The target was a bacterial Mor transcription activator domain-containing protein: MGYKQANKIFPVDLLNEIQNYVDGQYVYIPRKDGNQKMWGEVNRSKEIISKRNIEIFKKYNNGISVKELASMYYLSPKTIYKVIKKIKSSL

The starting antibody Fv, numbered sequentially along each chain, was: VH: QVQLVQSGAEVKKPGSSVKVSCKASGGSIYKRVISWVRQAPGQGLEWMGGIILFVGEINYAQKFQGRVTITADESTSTAYMELSSLRSEDTAVYYCARLFYFDTDDPDGYPFAIDIWGQGTTVTVSS VL: QSALTQPASVSASPGQSITISCTGTSSDVGRLDGVSWYQQHPGKAPKLLIFDVSKRASGVSHRFSGSKSGNTASLTISGLQAEDEADYYCASNLNVIITVFGTGTKVTVL

In silico complex, binder last:
């Protein structure tokens, strides 16, 4: 059974919530059985990514560089640029 | 076609406040940048501030910081600008404006322009 | 506050061409890479003419053209007509929300 890094699997907000219960430990996540609850978890993950992306955009609009944002959020500069462009293009 | 329809002309005394509304018809303001721009008689355009409702971001020109309040209501597609402690120098036409994004290859640029202006609201401040 | 500087007035006869300059006052004002131009007739709201330096807004005559060189943007009106008599403003954004306007140019058709 391989172990996976939580910061590569979970959105930052969800990881922060998990860390309120378990921090610096290994946990088993059971297989889901395919019911509608997992659909709701997918929607929550999209919502958390949207909140992170809005935060990134606000910092950018207030003068924080892409390089600094990449460091702060543990994302590549390419990902930061994509986030910013997606929000700008929706305006 | 989206239009920005502003509230009617106002005559105000010094020291009072004015609140101008700007309703978007035929579209939503939620994902748009809405700006407020004024023009005193015989003068140029002066940016006062702006809002992006879905981001929750508001910026004010430093000249008006502390006297101007910009809000928006997504459910009515209406933006508001309130200017307090009015002076005779605040006599002007007040415009709301909608910015649009034009695509560019420069991710560090700010490729926005105003595509829609409100009809303007005349505010006269006199004793 | 940063400003964009324009000539106060420009005049020419019908059929001639005019050029209106728009110059940033410092490097703090954007590079003018996305400059826009607005036309305003007396008593009317401004109207978008040009965006992204040189792109005409929908319905704008091809007599209007825009260009940029260094820290200076230019609006050219060719084949000047009486209805072109108006005030003209350039603008550029400092961030997604903050817009800086030029000082304005009154165009007179002689």

All structures and binding effects described here came from computation rather than measurement.

The first step changed heavy-chain Lys31 to Phe and light-chain Val96 to Phe, and was computed to be unfavorable. Neither the starting design nor this more aromatic variant could be placed reliably on the target, so contacts offered no explanation. The starting design remained the running best.

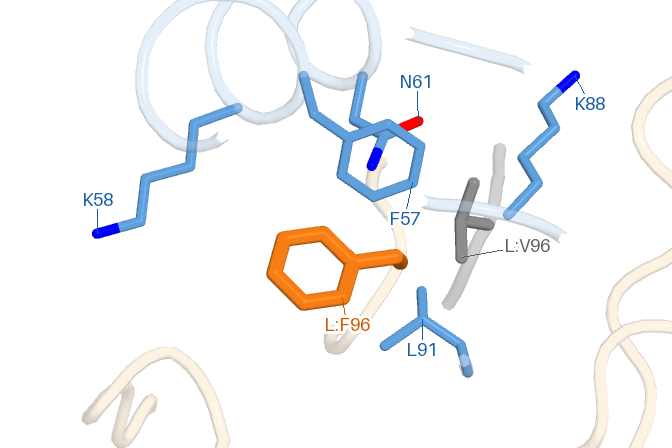
Light-chain Val96 to Phe near target Phe57, Asn61 and Lys88, with the old side chain gray, the new one orange and target residues blue. Dashes in these pictures mark polar contacts in a single prediction; the description keeps to bonds found in a majority of the models.

Heavy-chain Gly56 to Val, together with heavy-chain Thr104 to Gly, was predicted to be neutral. The pair removed a flexible glycine from CDR-H2 and added one to CDR-H3, but the binding mode stayed uncertain and neither mutation was kept.

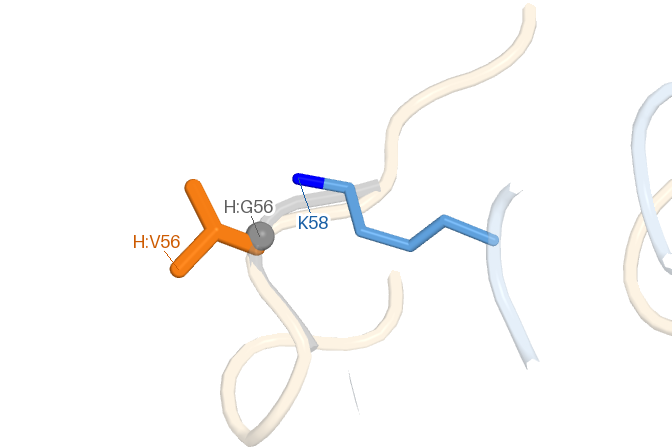
Heavy-chain Gly56 to Val beside target Lys58.

Light-chain Val96 to Ile, alone, was also predicted to be neutral. This small enlargement of a CDR-L3 side chain left the antibody's placement unresolved, and valine stayed.

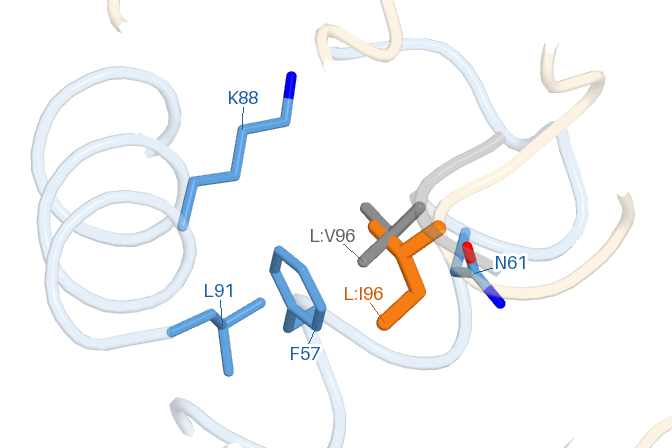
Light-chain Val96 to Ile with target Phe57, Asn61, Lys88 and Leu91.

The next step paired heavy-chain Lys31 to Leu with heavy-chain Pro107 to Gly and was predicted to diminish binding. It took a charge from CDR-H1 and a backbone constraint from CDR-H3. With no dependable complex to inspect, the cause was unclear, and both mutations were dropped.

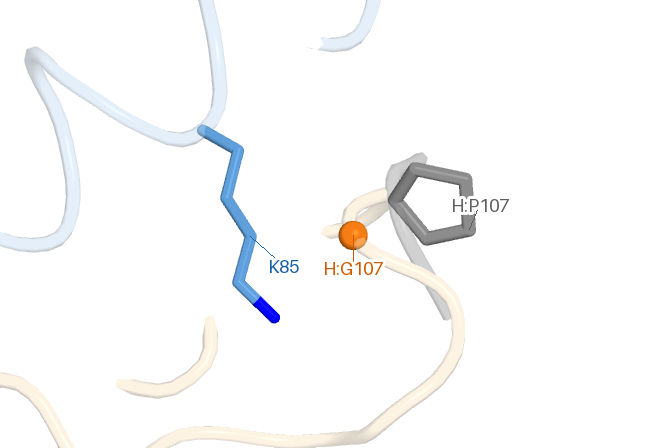
Heavy-chain Pro107 to Gly near target Lys85, with the old binder overlaid on the new pose.

Heavy-chain Tyr101 to Asn was predicted to boost binding. A defined complex now emerged, in which this CDR-H3 asparagine hydrogen-bonded to the backbone of target Lys88, in a helix near the C-terminus. A short amide plausibly suited that backbone better than a bulky ring did. This design became the running best.

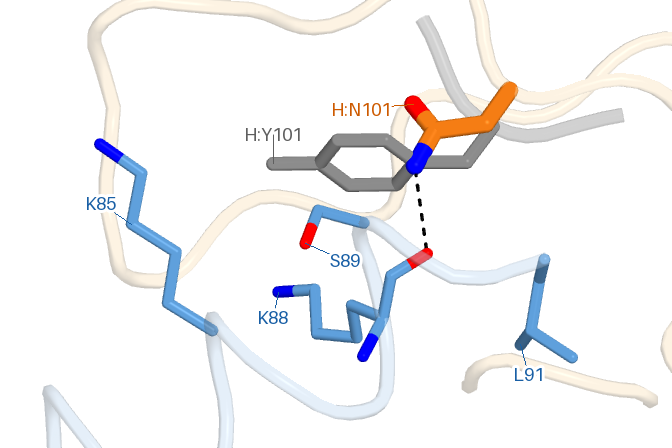
Heavy-chain Tyr101 to Asn with target Lys85, Lys88, Ser89 and Leu91.

A variant carrying heavy-chain Phe54 to Trp and heavy-chain Asn101 to Gln was predicted to bind more weakly. In CDR-H2, phenylalanine had rested against target Leu91, and tryptophan reached target Ile49 and Ser90 as well. Glutamine preserved the bond to the target Lys88 backbone. These contacts did not explain the decline, though either larger side chain may have fitted less comfortably. Neither was kept.

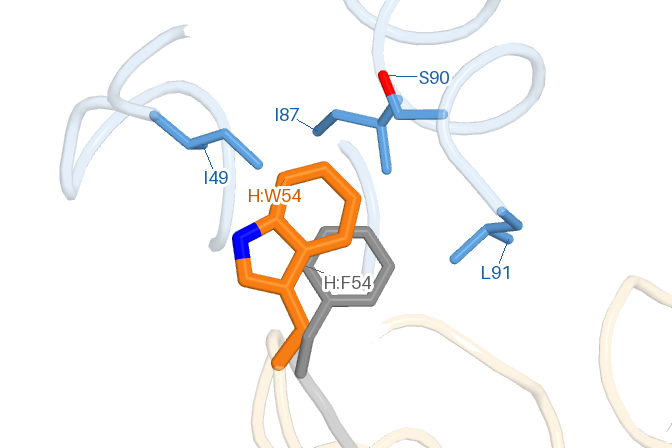
Heavy-chain Phe54 to Trp among target Ile49, Ile87, Ser90 and Leu91.

Heavy-chain Phe54 to Val with light-chain Ile97 to Thr was computed to be favorable. Valine only grazed target Ile49, Ile54 and Leu91, giving up the ring's firmer contact with Leu91. In CDR-L3, isoleucine had merely brushed target Asn61, whereas threonine hydrogen-bonded to it, and heavy-chain Glu57 gained a bond to the same residue. Better polar pairing around that amide was a plausible reason, although the mutations were not tested separately. Both entered the running best.

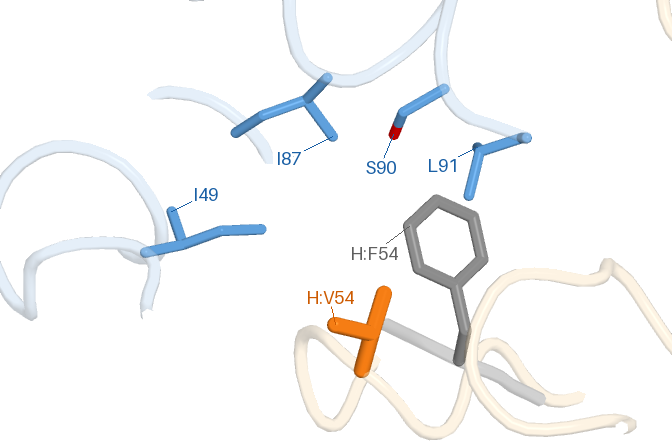
Heavy-chain Phe54 to Val among target Ile49, Ile87, Ser90 and Leu91.

Changing heavy-chain Lys31 to Leu and heavy-chain Phe112 to Gly was predicted to be strongly deleterious. The lysine had formed a salt bridge with Glu47 in a target loop, and the phenylalanine had lain against target Leu91. Leucine could not pair with a charge, glycine had no side chain to offer, and the complex lost its definition. Either loss could have been responsible, and both mutations were discarded.

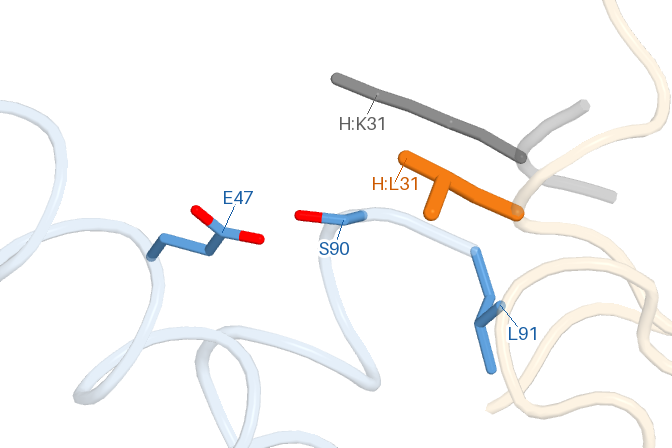
Heavy-chain Lys31 to Leu with target Glu47, Ser90 and Leu91.

Heavy-chain Lys31 to Pro, combined with heavy-chain Asn101 to Tyr, was predicted to diminish binding sharply. The step removed the side chains that bonded to target Glu47 and the Lys88 backbone, and no reliable binding mode remained. Proline may also have distorted CDR-H1. The running best was unchanged.

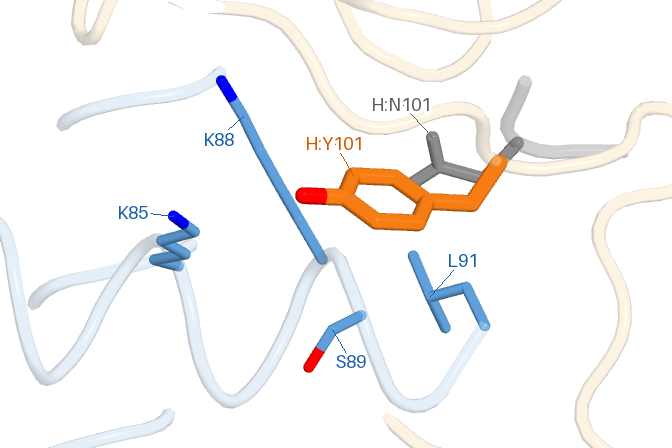
Heavy-chain Asn101 to Tyr near target Lys85, Lys88, Ser89 and Leu91.

The single mutation heavy-chain Ile52 to Phe was computed to be highly unfavorable. Isoleucine had nestled against target Phe57 and Leu91, and the ring kept both while adding target Ile87. Heavy-chain Lys31, Val55 and Asn101 also picked up contacts. However, heavy-chain Asp108 lost its hydrogen bond and packing with target Tyr81, and light-chain Thr97 lost its bond to target Asn61. The extra bulk probably shifted the antibody at the expense of these polar pairings. Isoleucine was retained.

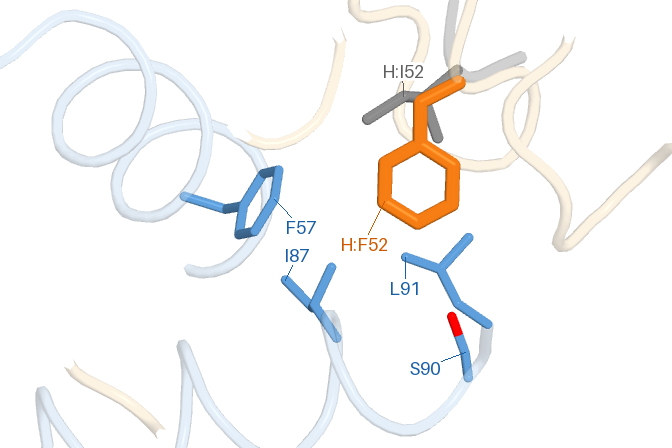
Heavy-chain Ile52 to Phe with target Phe57, Ile87, Ser90 and Leu91.

With heavy-chain Tyr30 to Trp and light-chain Asn95 to His, the antibody was predicted to bind much more weakly. The tyrosine had leaned on target Lys46, while the asparagine had sat against target Asn61 and hydrogen-bonded to its backbone. The variant could not be positioned with confidence, so the fault could not be traced to either larger side chain. Neither was adopted.

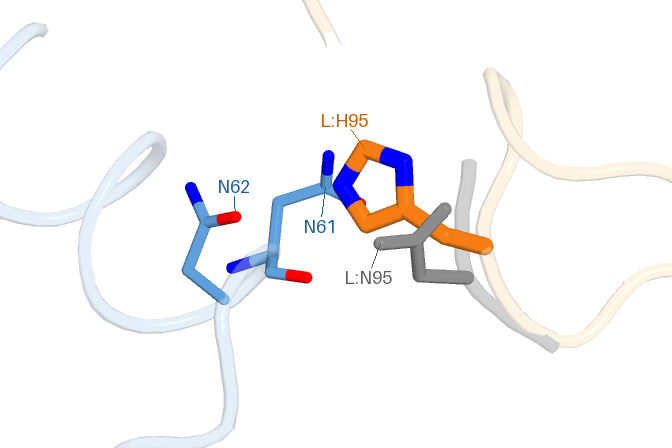
Light-chain Asn95 to His beside target Asn61 and Asn62, with the variant overlaid on the earlier design's pose.

Heavy-chain Asn101 to Tyr, this time alone, was predicted to be deleterious. Tyrosine traded the bond to the target Lys88 backbone for one to target Lys85 and lay against target Lys88 and Ser89. Heavy-chain Asp103 gained a salt bridge with target Lys85, and heavy-chain Val33 and Phe112 added packing. These gains apparently did not make up for the asparagine, which stayed. The decline was smaller than when heavy-chain Pro31 accompanied this mutation, implying that replacing Lys31 with proline had done harm of its own.

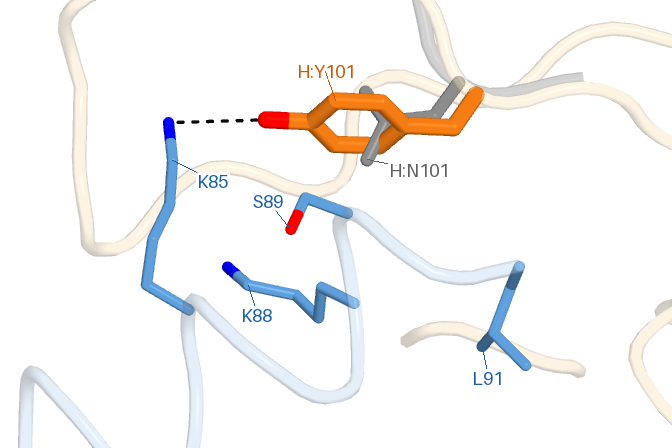
Heavy-chain Asn101 to Tyr with target Lys85, Lys88, Ser89 and Leu91.

The step combining heavy-chain Leu53 to Pro and heavy-chain Tyr110 to Phe was predicted to be beneficial. Neither residue at position 53 made lasting contact with the target, and both rings at position 110 rested on target Tyr60, so contacts did not account for the gain. Proline may have steadied CDR-H2, or the CDR-H3 ring may have sat better without its hydroxyl. Both mutations joined the running best.

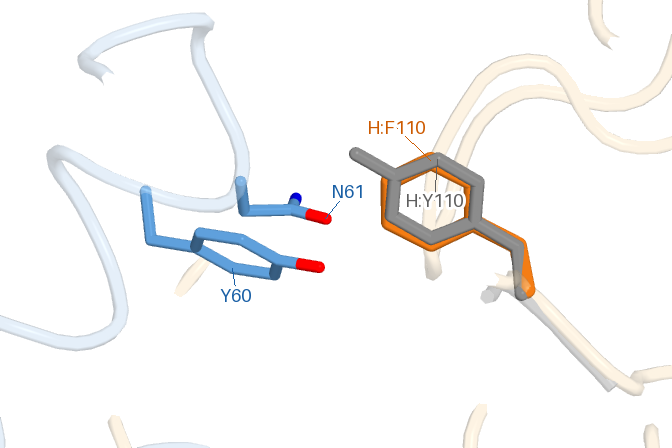
Heavy-chain Tyr110 to Phe beside target Tyr60 and Asn61.

Heavy-chain Gly109 to Ala with light-chain Asn95 to Arg was computed to be very unfavorable. Alanine kept the backbone hydrogen bond to target Lys88, and arginine reproduced the asparagine's contacts with target Asn61. Elsewhere, heavy-chain Val33 met target Leu91 and heavy-chain Asn59 bonded to target Asn61, but light-chain Thr97 lost its own bond to that residue. Crowding or loop strain was possible, though the contacts hardly explained so large a drop. The pair was set aside.

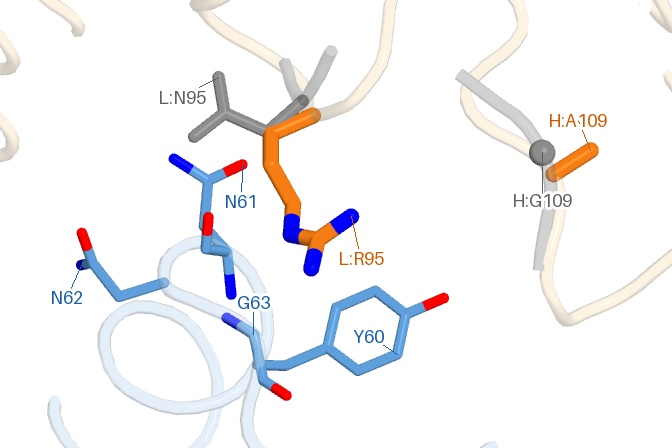
Light-chain Asn95 to Arg and heavy-chain Gly109 to Ala, with target Tyr60, Asn61, Asn62 and Gly63.

Heavy-chain Lys31 to Ile plus heavy-chain Val55 to Leu was predicted to diminish binding greatly. Isoleucine gave up the salt bridge with target Glu47 and only skimmed target Ser45, Ser90 and Leu91. Leucine kept valine's contacts with target Ile54 and Phe57, adding target Ile87 and a backbone bond to target Lys58. Meanwhile, heavy-chain Ile52 parted from target Phe57, and light-chain Val96 from target Lys88. The lost charge, the added bulk or both may have unsettled the fit, and neither mutation was kept.

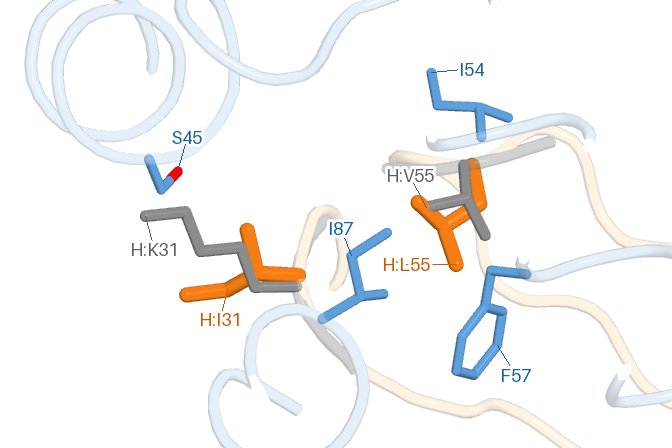
Heavy-chain Val55 to Leu and Lys31 to Ile, with target Ser45, Ile54, Phe57 and Ile87 and the old binder overlaid on the new pose.

The best design overall carried heavy-chain Leu53 to Pro, Phe54 to Val, Tyr101 to Asn and Tyr110 to Phe, plus light-chain Ile97 to Thr. It had a confidently modelled interface and was predicted to bind far more tightly than the starting design.

Its sequence was: VH: QVQLVQSGAEVKKPGSSVKVSCKASGGSIYKRVISWVRQAPGQGLEWMGGIIPVVGEINYAQKFQGRVTITADESTSTAYMELSSLRSEDTAVYYCARLFNFDTDDPDGFPFAIDIWGQGTTVTVSS VL: QSALTQPASVSASPGQSITISCTGTSSDVGRLDGVSWYQQHPGKAPKLLIFDVSKRASGVSHRFSGSKSGNTASLTISGLQAEDEADYYCASNLNVTITVFGTGTKVTVL

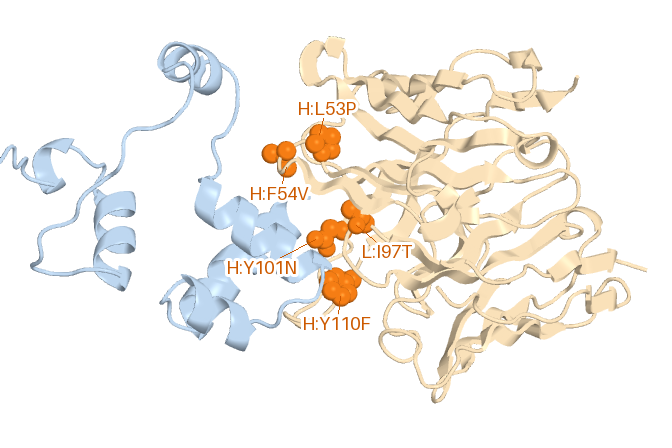
The whole final complex, with the target pale blue, the binder pale orange and side chains that differ from the start as orange spheres.

Against this target, the predictions favored a modestly sized hydrophobic center surrounded by well-placed polar groups. Heavy-chain Ile52 and Val55 and light-chain Val96 covered target Phe57, while the heavy-chain rings Phe110 and Phe112 met target Tyr60 and Leu91, respectively. Target Lys88 was held by the short amide of heavy-chain Asn101 and the backbones of heavy-chain Pro107 and Gly109. Target Asn61 and Asn62 suited hydrogen-bonding partners, supplied by light-chain Asn95 and Thr97 and heavy-chain Glu57 and Asn59. At the target's loop, complementary charges paired heavy-chain Lys31 with target Glu47 and heavy-chain framework Glu74 with target Lys46.

The clearest things to avoid were aromatic rings at heavy-chain positions 52 and 101, each computed to be unfavorable alone. Every step that replaced heavy-chain Lys31, or enlarged heavy-chain residue 54 or 55 or light-chain residue 95, was also predicted to diminish binding, though always alongside another mutation. Overall, the predictions favored preserving the polar pairings over adding bulk to gain contacts.